Helical minibinders against a polyketide cyclase

A leucine near the start of a target helix is the most distinctive residue of this site, with side chains from both helices of the starting binder gathered around it. The site also takes in strands bearing an arginine, an isoleucine and a proline. The target is a polyketide cyclase from the Terrabacteria group, and the design is a minibinder of 74 residues.

Target sequence: MPSASRTISIDRPVEEVFAFFTTPSNDPKWRPHVKEINALGPPATGSRIHQVVQGPGGRGIPADIQVTAYEPPNRYAFKAIAGPVRPEGEFRMTAAGETTEVTLSLNADLGGLKKLALSRSVQKAMEGEVGGLDAAKRLLEGH

Starting binder sequence: MDYGLEKYTTEELEKVIAEVDEAAEELEEDKKIAKGSKYEEDFKEESKELLEAFYEVAIAVKKELKKRKKEGKQ

Structure prediction before any mutation:
């Protein structure tokens, strides 16, 4: 089962950090493999977000998501509703004084054929996604 | 490529073979979603590569199943 998780500390208030990660137009600033992304409605549980992401061959593939939890300022979760692989993801954000601890977790329940064919490439993609938190940290901190 | 097929039961491997048509149908539906977009050709090419990966697995699984039948393994 492919999965990745990364925890970082961002020297910004939790409300600012939550707003950054829950505003889809920010994603191209820290996710280099997002080819396009737009909200299809206001942020809320059940909201849909259109996106096209770069696949293993560098080509755009559909990867629309639906928000499964929207709990400001601490939790934002989502699931893929398009594409060959349907990962689930979650941001958890916890205030530590004037800083924020951010955890981004991704997983995909691949069965049978897709598990055998895709687990390595999906794992690599998930590691790249959670690794993007370092770029988000630099942006939020003004670097 | 080593998929570690020895970890799977014969029934699990047979299910993998049965899933190929469903996976191919999903890729065809994804291409319909992309029709007319600037990413249409990207989706077609990515779908082709994915299907090739699925067929590579299917070939390896069929070879393992044939080996088990010859040896009488489950």
């Amino acid at each position: 089962m492919p999965s990745a998780s990364r925890t970082i500390s961002i020297d910004r208030p939790v409300e600012e950090v939550f707003a950054f990660f829950t505003t889809p137009s920010n994603d191209p600033k820290w996710r280099p493999h997002v080819k396009e992304i737009n909200a299809l409605g206001p942020p809320a549980t059940g909201s849909r977000i259109h996106q096209v992401v770069q696949g293993p061959g560098g080509r755009g593939i559909p990867a629309d998501i639906q928000v499964t939890a929207y709990e400001p300022p601490n939790r934002y979760a989502f699931k893929a509703i398009a594409g060959p692989v349907r990962p689930e993801g979650e941001f958890r954000m916890t205030a530590a004084g004037e800083t924020t601890e951010v955890t981004l977790s991704l997983n995909a329940d691949l069965g049978g054929l897709k598990k055998l064919a895709l687990s390595r490439s999906v794992q690599k993609a998930m590691e790249g996604e959670v690794g993007g938190l370092d770029a988000a940290k630099r942006l939020l901190e003004g670097h | 490529m080593d998929y570690g097929l020895e970890k799977y039961t014969t029934e699990e491997l047979e299910k993998v073979i049965a899933e190929v048509d469903e996976a191919a149908e999903e890729l065809e539906e994804d291409k319909k979603i992309a029709k007319g977009s600037k990413y249409e050709e990207d989706f077609k090419e990515e779908s082709k590569e994915l299907l090739e990966a699925f067929y590579e697995v299917a070939i390896a699984v069929k070879k393992e199943l044939k080996k088990r039948k010859k040896e009488g393994k489950q």

All structures and outcomes here are computed predictions, untested by experiment. Each round mutates the best design so far and is compared with it, and only improvements are carried forward. Residues belong to the binder unless assigned to the target.

1. The first round combines V16->I, F43->M, E46->V and E64->Q. V16 touches target G112, L113 and L116, F43 meets target I61 and P62, and E46 pairs with target R59 beside I61, while E64 has no lasting contact. Carrying these mutations, the binder forms a stronger predicted interaction than the starting design, and all four are kept. V46 rests on target R59 and I61, M43 only grazes the strand, and I16 leaves target L116. Valine may suit the isoleucine and the arginine's nonpolar stem, but no mutation can be credited alone.

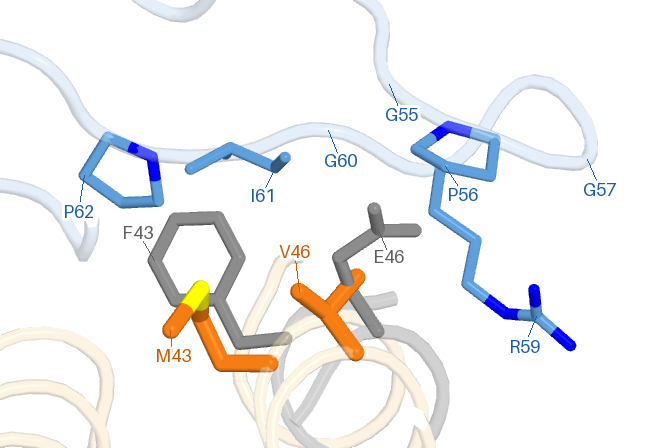
E46->V and F43->M near target R59, I61 and P62, with old side chains gray, new ones orange and target residues blue. Dashes in these pictures mark polar contacts in a single prediction; the text goes by what most predictions agree on, which may be fewer bonds.

2. F54->Y alters a ring lying against target L113, K114, A117 and L118. Here is the call: predicted binding is flat. Tyrosine keeps those partners, suggesting room for its hydroxyl, although D30 loses target G83 and R86.

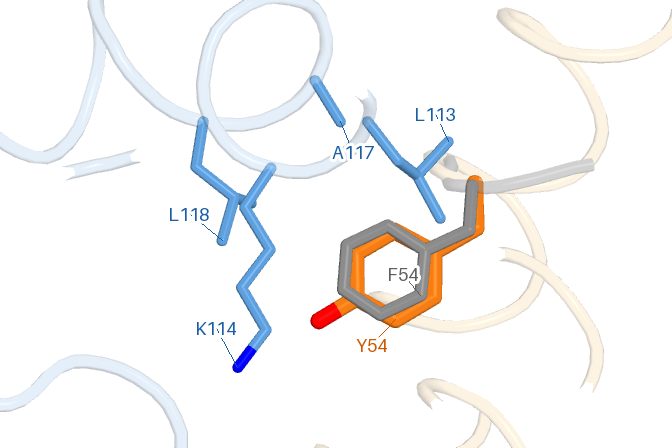
F54->Y beside target L113, K114, A117 and L118.

3. Y3->W enlarges a loop residue resting on target L116. It renders the binder neither more nor less potent in predicted binding. Tryptophan retains the contact and adds a hydrogen bond to that leucine's backbone, perhaps merely replacing one made with water.

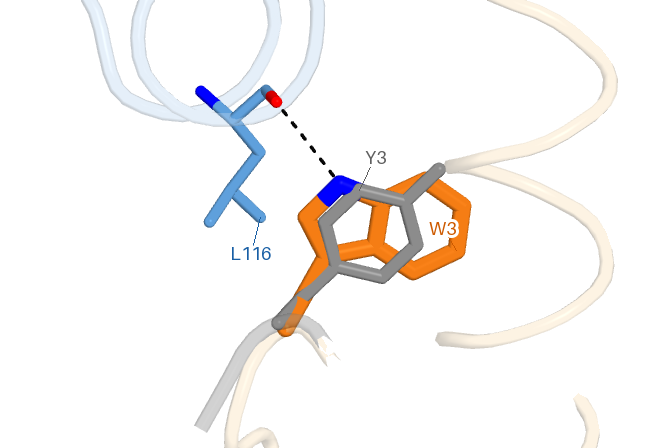
Y3->W beside target L116.

4. E19->F, V20->L, E49->D and A53->S come together. E19 hydrogen-bonds to the backbone of target G112 and L113, V20 touches target L113, E49 pairs with target R59, and A53 grazes target A117. With these mutations, the modelled interaction is weaker than that of the best design so far. F19 makes no stable contact, while the other three keep their partners. Glutamate suits the free backbone amides at the start of a helix, so its loss is a plausible, though unisolated, cause.

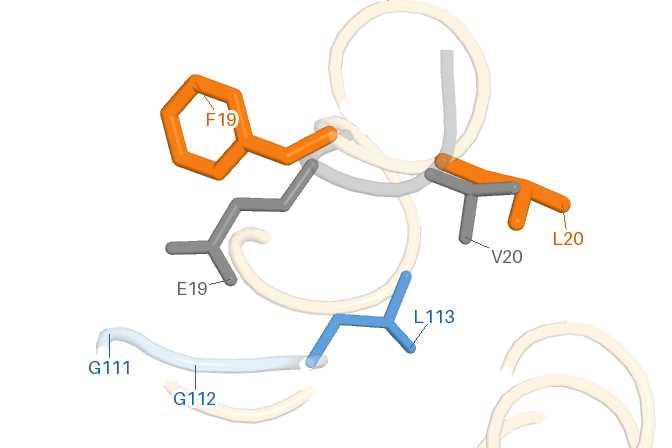
E19->F and V20->L near target G111, G112 and L113.

5. E26->F replaces a residue that forms a salt bridge with target K114. The call is unchanged predicted binding. The ring lies on target P84 and R86 instead, and this packing may offset the lost charge pair.

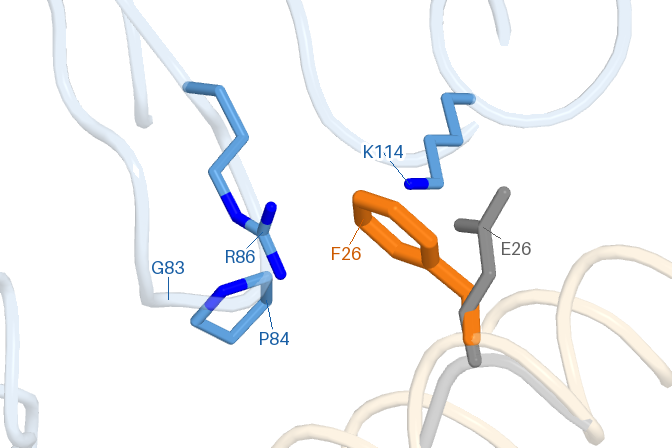
E26->F among target P84, R86 and K114.

6. This round joins M43->Y, E49->Q, A53->I and V57->I. M43 skims target G60 to P62, E49 pairs with target R59, A53 grazes target A117, and V57 meets target L113, L116 and A117. The set leaves predicted potency about the same. Y43 and I53 pack more closely, but Q49 releases the arginine and Y3 leaves target L116, so gains and losses may cancel.

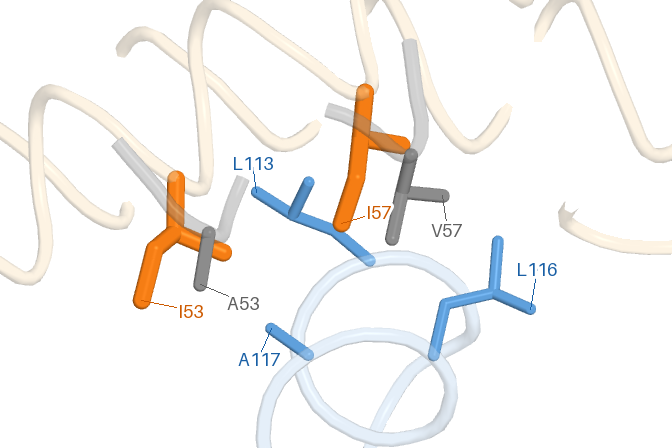
V57->I and A53->I beside target L113, L116 and A117.

7. A23->V enlarges a residue that scarcely reaches target L113. Carrying it, the binder forms a computed interaction matching that of the best design so far. Valine contacts target L113 and K114, apparently burying too little surface to matter.

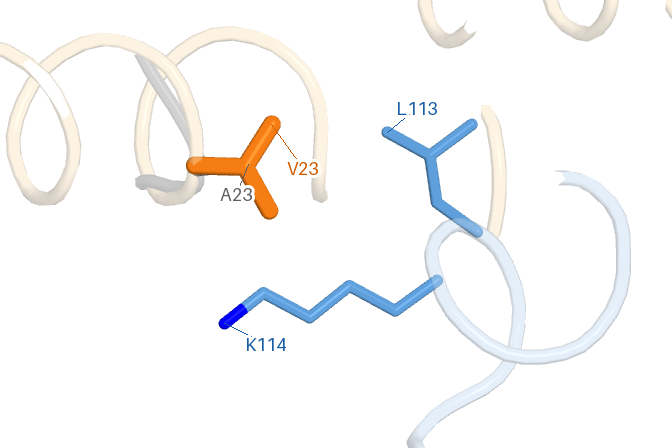
A23->V near target L113 and K114.

8. A34->L lengthens a first-helix side chain in faint contact with target P62. Here the call is that predicted binding is up, and L34 joins the best design so far. Leucine settles on target I61 and P62, and D30 and I33 now meet that proline too. It probably covers a nonpolar patch that alanine leaves open.

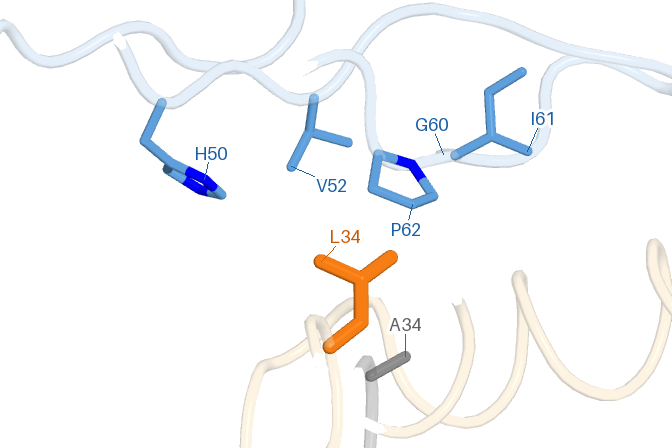
A34->L near target V52, I61 and P62.

9. E11->K, E26->Q, V46->T and F54->Y are combined. E11 has no target partner, E26 pairs with target K114, V46 touches target P56, R59 and I61, and F54 lies on the target helix. They make the binder no more or less potent in the prediction. Q26 and T46 hydrogen-bond to target K114 and R59 respectively, and Y54 keeps the ring's contacts, suggesting a roughly even exchange.

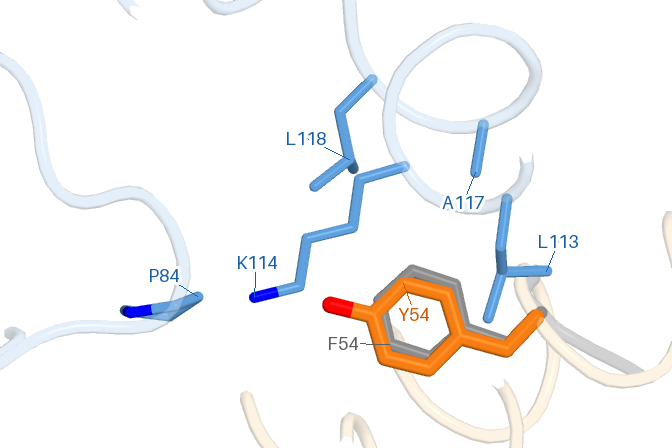
F54->Y with target P84, L113, K114, A117 and L118.

10. K15->R accompanies L34->Y, E45->Q and V46->E. K15 makes no lasting contact, L34 covers target I61 and P62, E45 pairs with target R59, and V46 touches target P56, R59 and I61. The resulting interaction is predicted to be weaker. Y34 loses target I61 and Q45 loses the salt bridge, while E46 forms its own with target R59 but leaves P56. Poorer nonpolar packing may be responsible, though the effects cannot be separated.

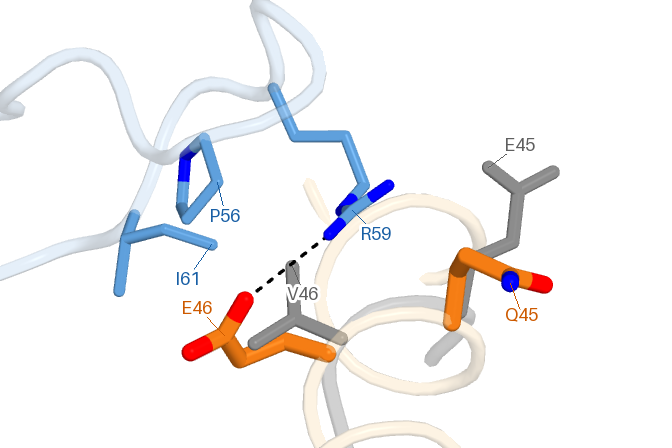
V46->E and E45->Q near target P56, R59 and I61.

11. F54->Y returns alone, now with L34 present, at the ring touching target L113, K114, A117 and L118. The computed call is flat binding. The same partners remain, so the hydroxyl again appears tolerated without being useful.

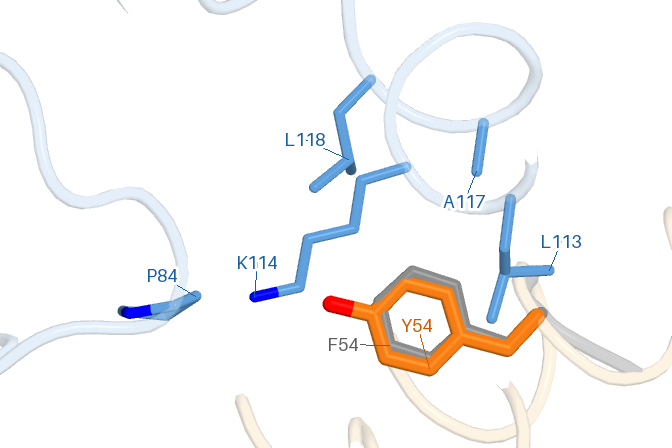
F54->Y among target P84, L113, K114, A117 and L118.

12. A53->L extends a residue that currently has no stable target contact. It renders the binder neither more nor less potent in the model. Leucine reaches target A117, a contact that may be too peripheral to help.

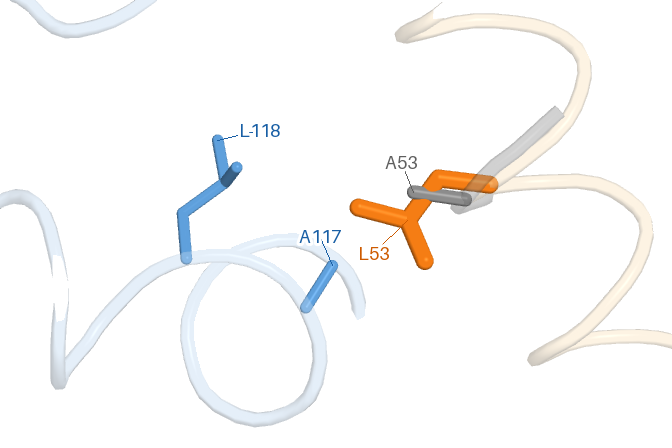
A53->L beside target A117 and L118.

13. K44->D reverses the charge of a residue without a target partner. Carrying it, the binder is expected to bind about as well as the best design so far. D44 also stays clear of the target. E45 and E49 lose their salt bridges to target R59, which suggests that these pairs contribute little.

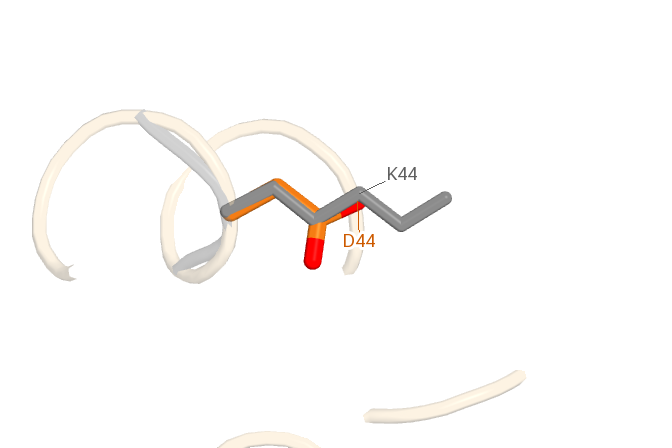
K44->D, with no target residue near enough to be drawn.

14. L34->F puts a ring where leucine covers target I61 and P62. Here is the call: predicted binding is down. Phenylalanine additionally reaches target V52 and G60, but M43 loses target I61 and L27 loses target P84. The rigid ring may unsettle its neighbours' packing.

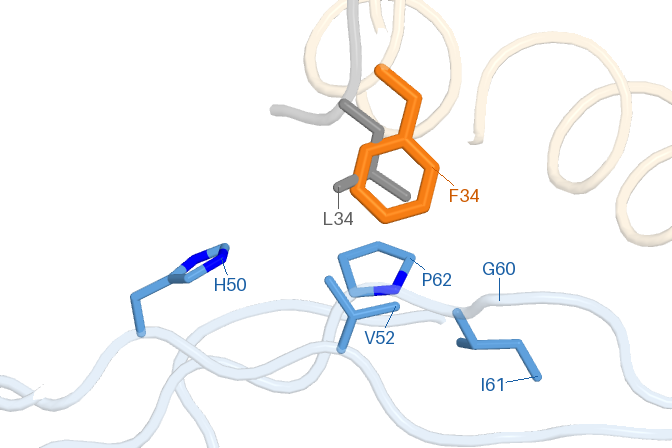
L34->F near target V52, G60, I61 and P62.

15. Y8->I, M43->L, E45->D and F54->V are made together. Y8 touches target L116, M43 now rests on target I61 and P62, E45 pairs with target R59, and F54 spans target L113, K114, A117 and L118. The set renders the binder far less potent in predicted binding. I8 keeps its contact, but V54 retains only target L113, L43 retains only target P62, and D45 hardly reaches the arginine. Losing the ring at 54 is a likely contributor, although it is not tested alone.

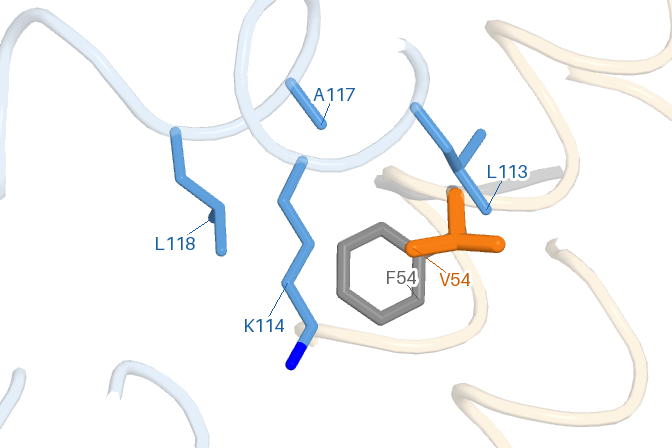
F54->V beside target L113, K114, A117 and L118.

16. L50->V shortens a side chain resting on target P84. With it, the modelled interaction matches that of the best design so far. Valine touches target L118 instead, apparently trading one nonpolar contact for a comparable one.

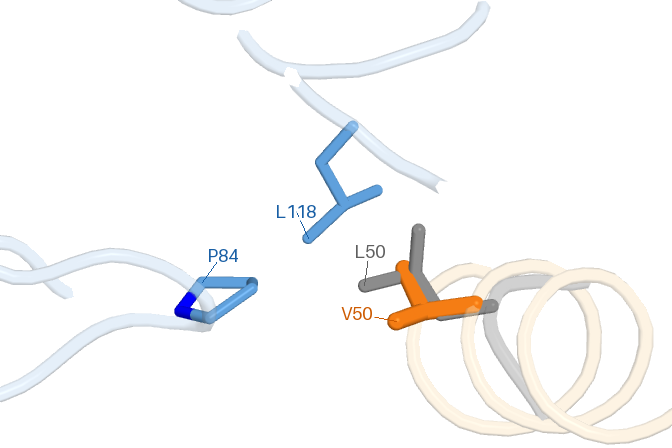
L50->V near target P84 and L118.

17. V57->I enlarges the residue facing target L113, L116 and A117. The call is level predicted binding. Isoleucine keeps those partners while F54 loses target L118, so the extra carbon seems to bring no net gain.

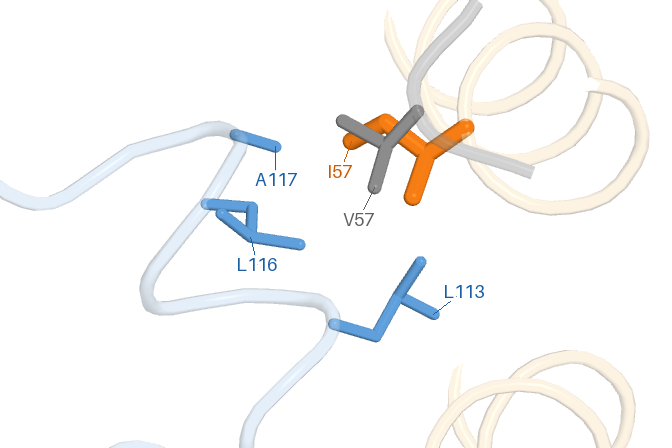
V57->I beside target L113, L116 and A117.

18. L34->F, M43->Y, E49->Q and V57->I are combined. L34 and M43 share target I61 and P62, E49 pairs with target R59, and V57 meets the target helix. These mutations render the binder less potent in the prediction. F34 adds target V52, Y43 and I57 keep their partners, and Q49 only brushes the arginine, while L27 and D30 lose packing contacts. Since L34->F is unfavorable alone, it may account for the decline.

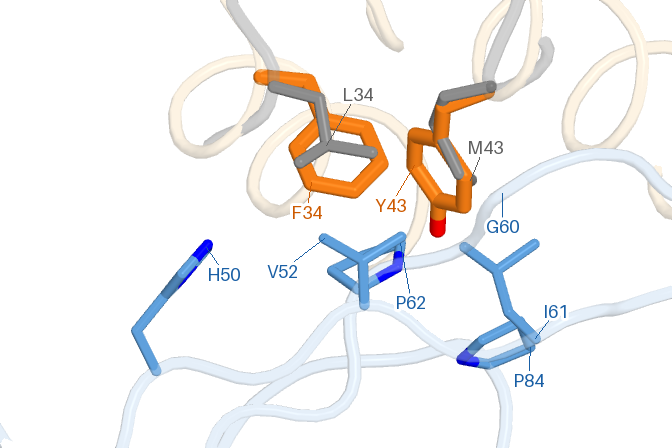
L34->F and M43->Y near target V52, I61, P62 and P84.

The best design overall comes from round 8. It carries V16->I, A34->L, F43->M, E46->V and E64->Q, and is predicted to bind far better than the starting design, with a confidently modelled interface.

Final binder sequence: MDYGLEKYTTEELEKIIAEVDEAAEELEEDKKILKGSKYEEDMKEVSKELLEAFYEVAIAVKKQLKKRKKEGKQ

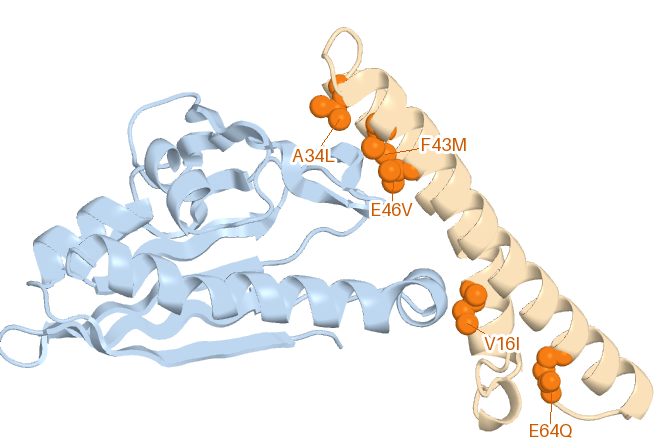
The whole final complex, with the target pale blue, the binder pale orange and side chains that differ from the start as orange spheres.

The predictions favor a binder that covers two nonpolar patches with well-fitted side chains. Over target I61 and P62, the clearest preference is leucine at 34, where alanine seems too short and aromatic rings too bulky. M43 and V46 complete this patch, although their benefit is seen only within a group of mutations. On the target helix from L113 to L118, the predictions favor phenylalanine or tyrosine at 54, valine or isoleucine at 57, and glutamate at 19 to meet the backbone at the helix's start.

Rings at 34 are best avoided, as are, on the less certain evidence of combined mutations, a small residue at 54 and a nonpolar one at 19. Extra bulk at 3, 23 or 53 brings no predicted gain, and the salt bridges to target R59 and K114 appear more dispensable than the nonpolar fit beside them.